User: How can a nanobody grip a patch of helix, strand and loop where small glycines and alanines lie among charged and polar side chains? The target is a sulfurtransferase TusA family protein from Ahniella.

Target sequence: MPEDALLIDALGLRCPEPLLKLRSALREQPDRRHFVVLADDPLAHVDLGAFCARFGHDLQRDNSGTRYVITRAGS

Starting nanobody: QVQLQESGGGLVQAGGSLRLSCAASGNISDLRNLGWYRQAPGKEREFVAAIFEGFGPVYADSVKGRFTISRDNAKNTVYLQMNSLKPEDTAVYYCASMSLRYWGQGTQVTVSS

The predicted pose of the binder on its target:
């Protein structure tokens, strides 16, 4: 059913580092649909949100505020 | 399925304001995150603003401070309040789901100098 998500641990990192890790993972794994970014920079949602909105990736954040689930565009 | 219907476009003088509405219906999972995009004649479609369930909205740099996106969950409607409009804001404005899978038909905004 759901594909395995790639876990990207960016806890403790400041913007733009969580986004840079997501961008690299998207490029390195073009067939992967789901990614999870762990980020606790309070501004991570701004970088991740703007990027995902620009490129059409879906983005959800859990209630903890540190787990972002990204679904690649075209899914 | 998802249905998106924009309204509120029109002709306005520079410095003026407009409020666009996007009425959404359909599968709730596809409606959690919605955005506004625009396309001017001869240009590529560009991101304007997006609103996410559970955290704050994001804006393109070109509209930050002038445009405000908001949502009325009871009406399943997303709004784009556009203030301090410039001729450069002239475009067809589209409402879309974040996956860019579902789009409205667009509403024309024309800003005269």
């Amino acid at each position: 059913m759901p594909e395995d998500a790639l876990l990207i641990d960016a806890l403790g990192l400041r913007c733009p580092e969580p986004l840079l890790k997501l961008r690299s993972a998207l490029r390195e794994q073009p067939d992967r649909r789901h990614f999870v970014v762990l980020a606790d920079d309070p501004l991570a949602h701004v970088d991740l949100g703007a990027f995902c909105a620009r490129f059409g990736h879906d983005l959800q954040r859990d209630n903890s505020g540190t787990r972002y689930v990204i679904t690649r565009a075209g899914s | 399925q998802v249905q998106l219907q924009e309204s509120g476009g029109g002709l306005v003088q520079a410095g003026g304001s407009l409020r666009l509405s996007c009425a959404a219906s359909g599968n709730i999972s596809d409606l959690r995150n919605l955005g506004w995009y625009r396309q001017a004649p001869g240009k590529e479609r560009e991101f304007v603003a997006a609103i996410f369930e559970g955290f704050g909205p994001v804006y393109a740099d070109s509209v930050k401070g002038r445009f405000t996106i908001s949502r009325d969950n009871a009406k399943n409607t997303v709004y784009l309040q556009m203030n301090s409009l410039k001729p450069e804001d002239t475009a067809v404005y589209y409402c879309a789901s974040m996956s860019l899978r579902y789009w409205g038909q667009g509403t024309q905004v024309t800003v005269s100098s």

Reply: The binder must cover the nonpolar surface while finding partners for the polar groups it buries. All structures and binding outcomes here are computed, with no experiment behind them. Numbering runs sequentially along each chain rather than by an antibody scheme.

In the starting model, the binder's Arg32 and Asn33 in CDR1 hydrogen-bond to the target's strand. Its Phe52, Phe55 and Val58 in CDR2 lie against the helix and strand, framework Tyr37 and Phe47 meet the helix end, and CDR3 reaches the target's Ala53 and Gly56.

User: Is Phe55→Asp in the binder something I'd regret ordering, binding-wise?

Reply: Probably; predicted binding gets much worse. The Phe55 ring rests against the target's His45, Leu59 and Arg61, and with aspartate no reliable complex emerges. An acid might pair with Arg61, but that apparently cannot replace a broad nonpolar face. The starting design remains the current lead.

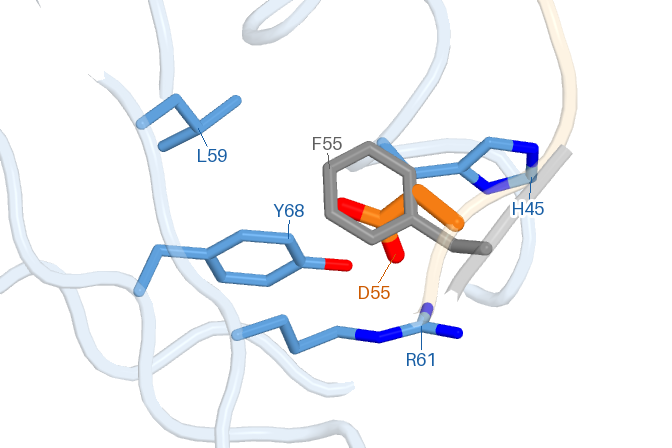
Phe55→Asp beside the target's His45, Leu59, Arg61 and Tyr68, with the old side chain gray, the new one orange and target residues blue. Each close-up shows one of several predicted models, with close polar atoms joined by dashes; the description keeps to bonds found in a majority of the models.

User: What would you expect Phe52→Leu to do to the strength of binding, if anything?

Reply: Probably nothing; the prediction is about the same. Phe52 touches the target's Gly49 and Leu59, while leucine keeps only Gly49. Elsewhere, the binder's Phe55 picks up target Tyr68, its Met98 picks up Asp58, and its Val58 trades Gly49 for Ala53. These adjustments may offset the smaller side chain. The substitution is not kept.

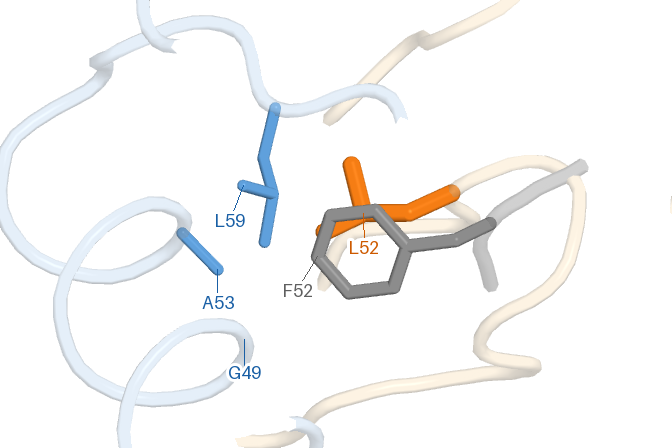
Phe52→Leu with the target's Gly49, Ala53 and Leu59.

User: Does Phe55→Gly strengthen how the binder holds onto the target?

Reply: No, predicted binding gets far weaker, and the model cannot settle on a placement. Glycine leaves no side chain to cover the target's His45, Leu59 and Arg61. Since it adds no charge, losing the ring seems damaging in itself.

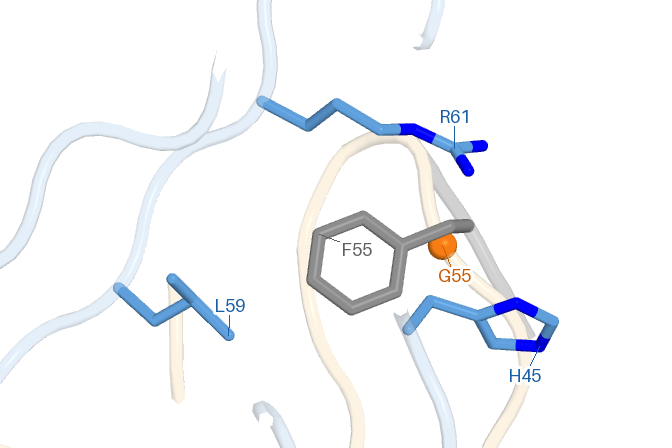
Phe55→Gly near the target's His45, Leu59 and Arg61.

User: Does Phe55→Ala weaken the interaction?

Reply: Yes, the modelled interaction weakens sharply, with no dependable binding geometry. Alanine is nonpolar and less flexible than glycine, but a methyl group presumably cannot span the target's His45, Leu59 and Arg61 as the ring does.

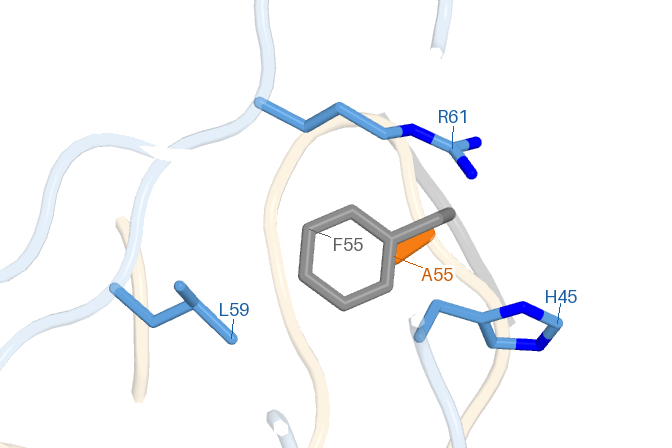
Phe55→Ala near the target's His45, Leu59 and Arg61.

User: Would I regret ordering Phe55→Glu + Gly56→Asn, both in CDR2?

Reply: Probably; binding is predicted to be much worse. The binder's Gly56 only grazes the target's His45 in the current lead, and the variant has no trustworthy arrangement to inspect. Losing the Phe55 ring could account for this, but the asparagine's effect cannot be separated out.

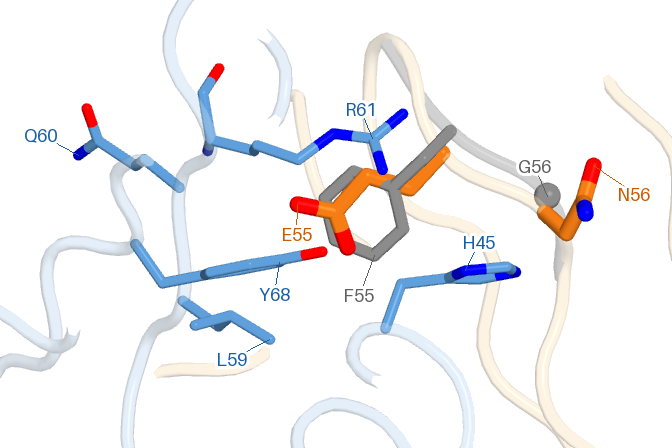
Phe55→Glu + Gly56→Asn with the target's His45, Leu59, Gln60, Arg61 and Tyr68.

User: What would you expect from Met98→Leu in CDR3?

Reply: Much weaker predicted binding. Met98 lies against the target's Ala53, and with leucine the complex becomes uncertain. Both side chains are hydrophobic, so shape may be the issue: methionine is slender and flexible, whereas leucine branches. That single contact does not explain so large a loss.

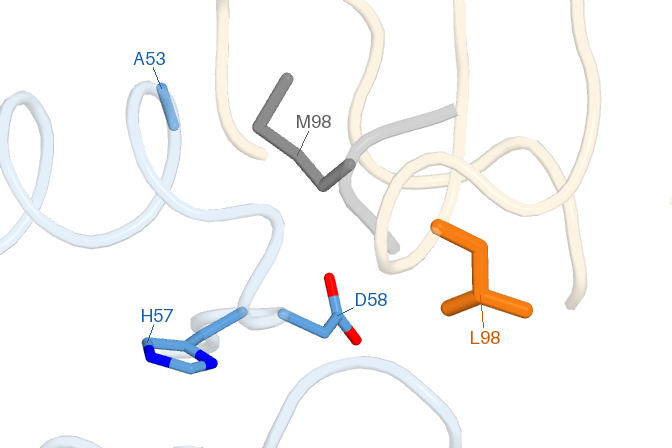
Met98→Leu beside the target's Ala53, His57 and Asp58.

User: Does Phe55→Gln strengthen the hold?

Reply: No, the computed hold is far weaker, and no convincing docking remains. Glutamine is neutral and fairly long, but its polar amide is probably a poor substitute for a ring against the target's His45, Leu59 and Arg61.

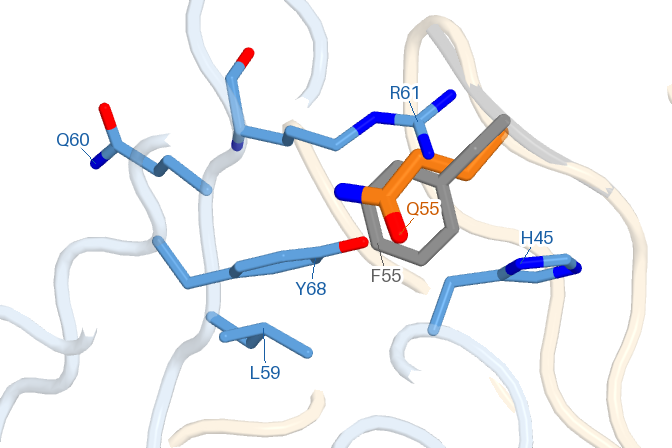
Phe55→Gln with the target's His45, Leu59, Gln60, Arg61 and Tyr68.

User: Does Arg32→Asp in CDR1 weaken the interaction?

Reply: Yes, the prediction is far weaker, with the binder's position left unresolved. Arg32 lies along the target's Gln60 and hydrogen-bonds to it. Aspartate is much shorter and reverses the charge near a strand that carries the target's Asp58, so lost reach or repulsion could be responsible.

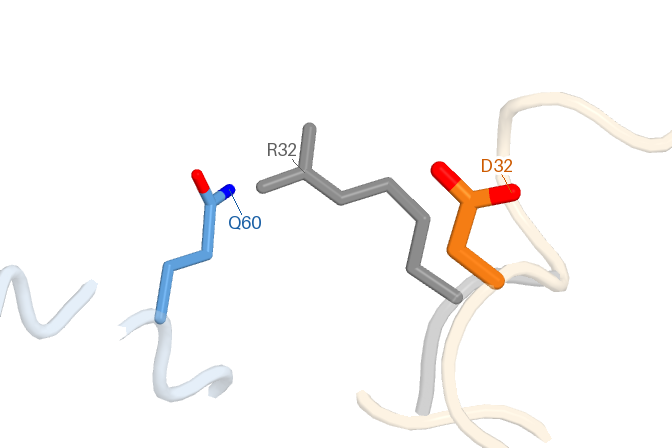
Arg32→Asp beside the target's Gln60.

User: Is the binder's Ala50→His one I'd regret ordering?

Reply: Probably; modelled binding gets much worse. This CDR2 alanine just brushes the target's Ala53, and histidine yields no credible complex. With so little contact to lose, crowding by the larger, polar ring is a plausible cause. The starting design is still the current lead.

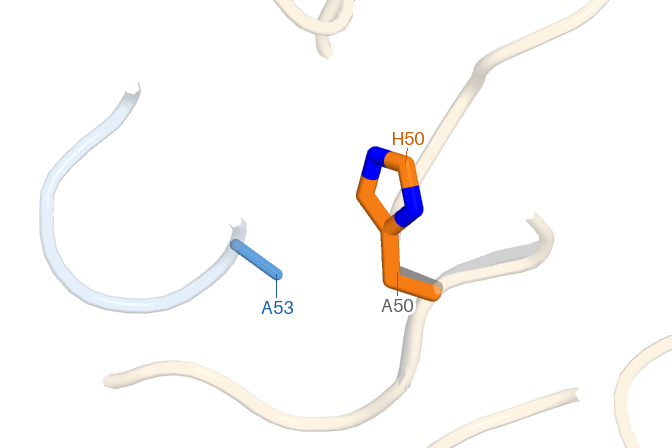
The binder's Ala50→His beside the target's Ala53.

User: What would Ser99→Gly in CDR3 do to binding, if anything?

Reply: Probably strengthen it; the prediction improves. Serine makes only glancing contact with the target's Gly56, whereas glycine forms backbone-to-backbone hydrogen bonds with target Gly56 and Gly74. Removing the side chain may let the loop approach more closely or bend more favorably. The binder's Phe52 and Val58 also shift off the target's Gly49 onto Ala53, and Phe52 gains Cys52. This variant becomes the current lead.

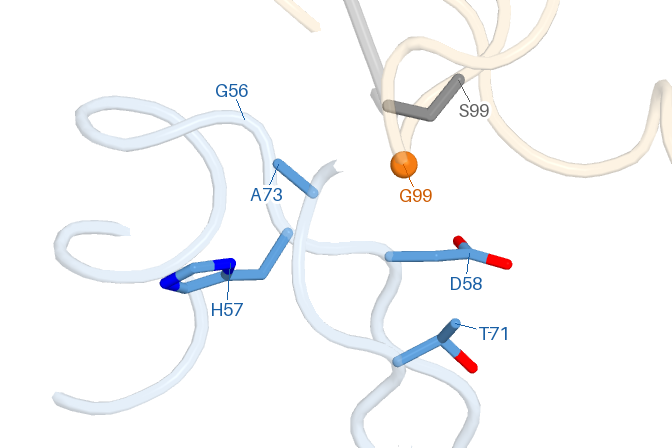
Ser99→Gly with the target's Gly56, His57, Asp58, Thr71 and Ala73.

User: With Gly99 in place, does Phe55→Gln strengthen the hold?

Reply: No, predicted binding is again far weaker, without a well-defined complex. In the current lead, Phe55 touches the target's Tyr68 as well as His45, Leu59 and Arg61. The new CDR3 hydrogen bonds apparently cannot make up for losing that packing.

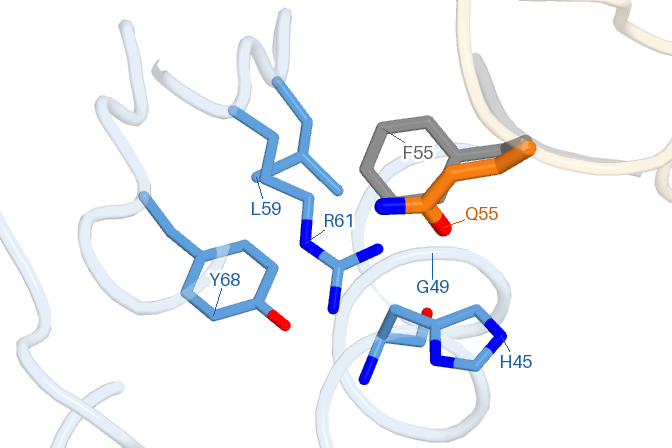
Phe55→Gln with the target's His45, Gly49, Leu59, Arg61 and Tyr68.

User: Does Phe55→Asp weaken the interaction in this background?

Reply: Yes, the computed interaction weakens greatly, and the placement is unreliable. A short carboxylate favors water and is unlikely to cover the target's His45, Leu59, Arg61 and Tyr68 as phenylalanine does.

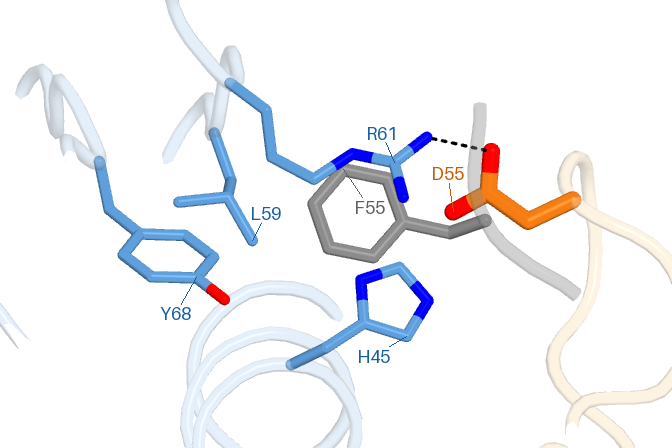
Phe55→Asp with the target's His45, Leu59, Arg61 and Tyr68.

User: Would I regret ordering Gly99→Val?

Reply: Probably; expected binding gets much worse, and the model finds no secure fit. Valine branches right beside the backbone, which could obstruct the hydrogen bonds to the target's Gly56 and Gly74. Glycine beats serine and valine fares badly, suggesting little room here. Gly99 stays.

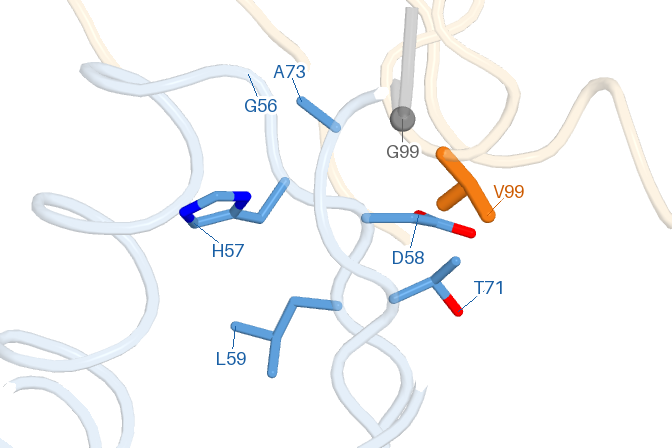
Gly99→Val with the target's Gly56, His57, Asp58, Leu59, Thr71 and Ala73.

User: What would you expect from Phe52→Tyr + Val58→Ile in CDR2?

Reply: Stronger predicted binding. Tyrosine keeps phenylalanine's contacts with the target's Cys52, Ala53 and Leu59, adds Asp58, and hydrogen-bonds to the backbone of Cys52, Ala53 and His57. Its hydroxyl seems well suited to the exposed backbone where the helix ends.

The binder's Ile58 touches the target's Gly49 and Ala53, where valine touches Ala50 and Ala53, and the binder's Met98 loses its contact with Ala53. The hydrogen bonds are an appealing explanation, but neither substitution is tested alone. Both enter the current lead.

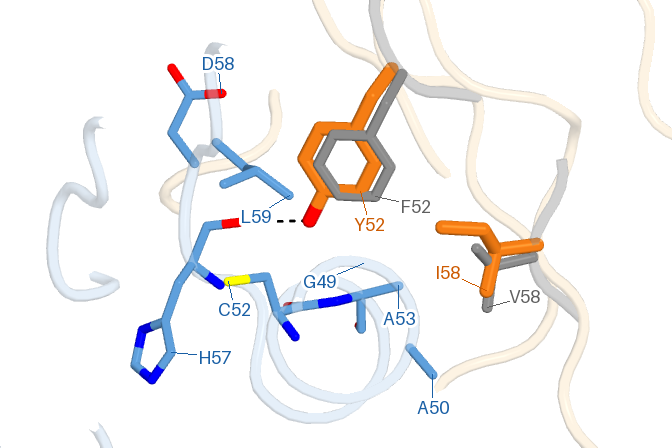
Phe52→Tyr + Val58→Ile with the target's Gly49, Ala50, Cys52, Ala53, His57, Asp58 and Leu59.

User: Does Leu100→Lys in CDR3 strengthen the hold?

Reply: Yes, it is predicted to strengthen binding. Leucine sits against the target's Gly56 and Ala73, while lysine makes no lasting contact with the target. The binder's neighboring Arg101 takes over that same patch. Lysine may prefer to face water and so reorient the loop, making the benefit indirect. The substitution joins the current lead.

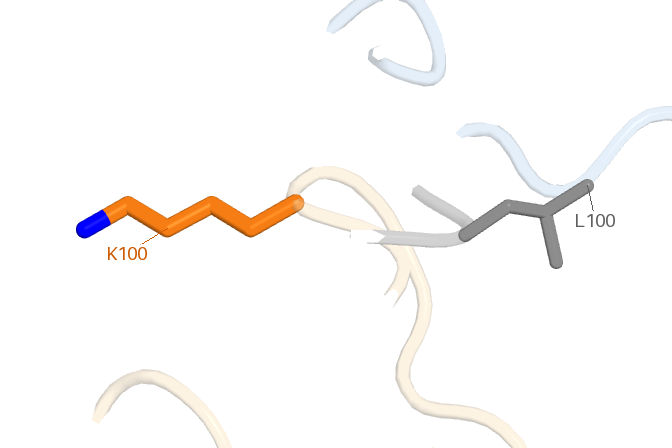
Leu100→Lys, with no target residue close enough to be drawn.

User: Does Met98→His weaken the interaction?

Reply: Yes, predicted binding falls steeply, leaving no believable bound arrangement. Met98 now lies against the target's Gly56 and Asp58. Histidine could in principle hydrogen-bond to that aspartate, but its rigid ring may fit poorly. Together with the leucine result, this suggests a need for a slim, flexible chain. Met98 stays.

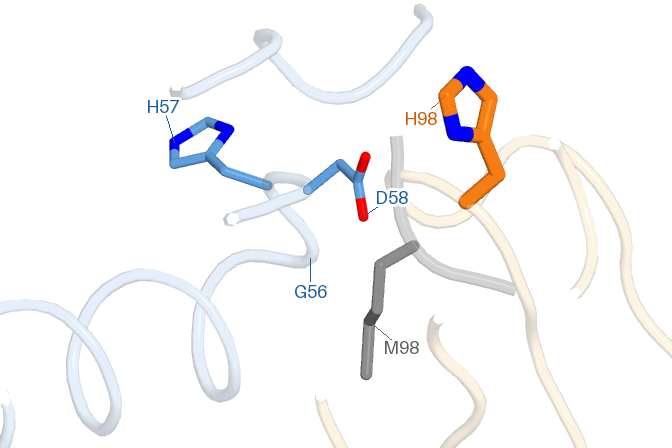
Met98→His with the target's Gly56, His57 and Asp58.

User: Which design comes out best overall?

Reply: The one carrying Phe52→Tyr + Val58→Ile + Ser99→Gly + Leu100→Lys. It is predicted to bind far better than the starting nanobody, with a confidently modelled interface.

Final sequence: QVQLQESGGGLVQAGGSLRLSCAASGNISDLRNLGWYRQAPGKEREFVAAIYEGFGPIYADSVKGRFTISRDNAKNTVYLQMNSLKPEDTAVYYCASMGKRYWGQGTQVTVSS

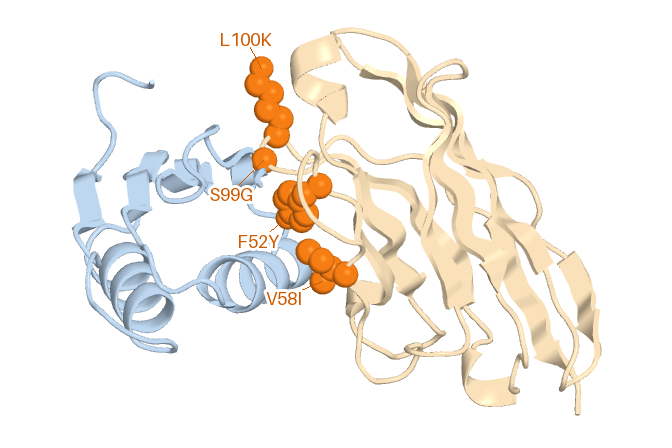
The whole final complex, with the target pale blue, the binder pale orange and side chains that differ from the start shown as orange spheres.

User: What does this target want from a binder?

Reply: The predictions favor a large nonpolar side chain at binder position 55, covering the target's His45, Leu59, Arg61 and Tyr68. Phenylalanine serves, while every small, polar or acidic replacement tried does badly. They also favor Tyr52 and Ile58 as a pair, combining packing on the helix with hydrogen bonds to the target's backbone.

In CDR3, they favor flexible Met98, glycine at 99 for backbone bonding to the target's Gly56 and Gly74, and lysine at 100, with Arg101 against the target's Gly56 and Ala73. The binder's Asn33 bonds to target Asp58 and Leu59, its Tyr37 bonds to the backbone of Ala53, and its Phe47 rests on Ala53 and Arg54, though no variant tests these positions.

The predictions argue against leucine or histidine at binder position 98, valine at 99 and histidine at 50. Aspartate at 32 is also disfavored, although Arg32 is not among the final design's contacts. Overall, they favor nonpolar cover for the helix and strand, hydrogen-bond partners for exposed backbone, and small residues where the chains come close.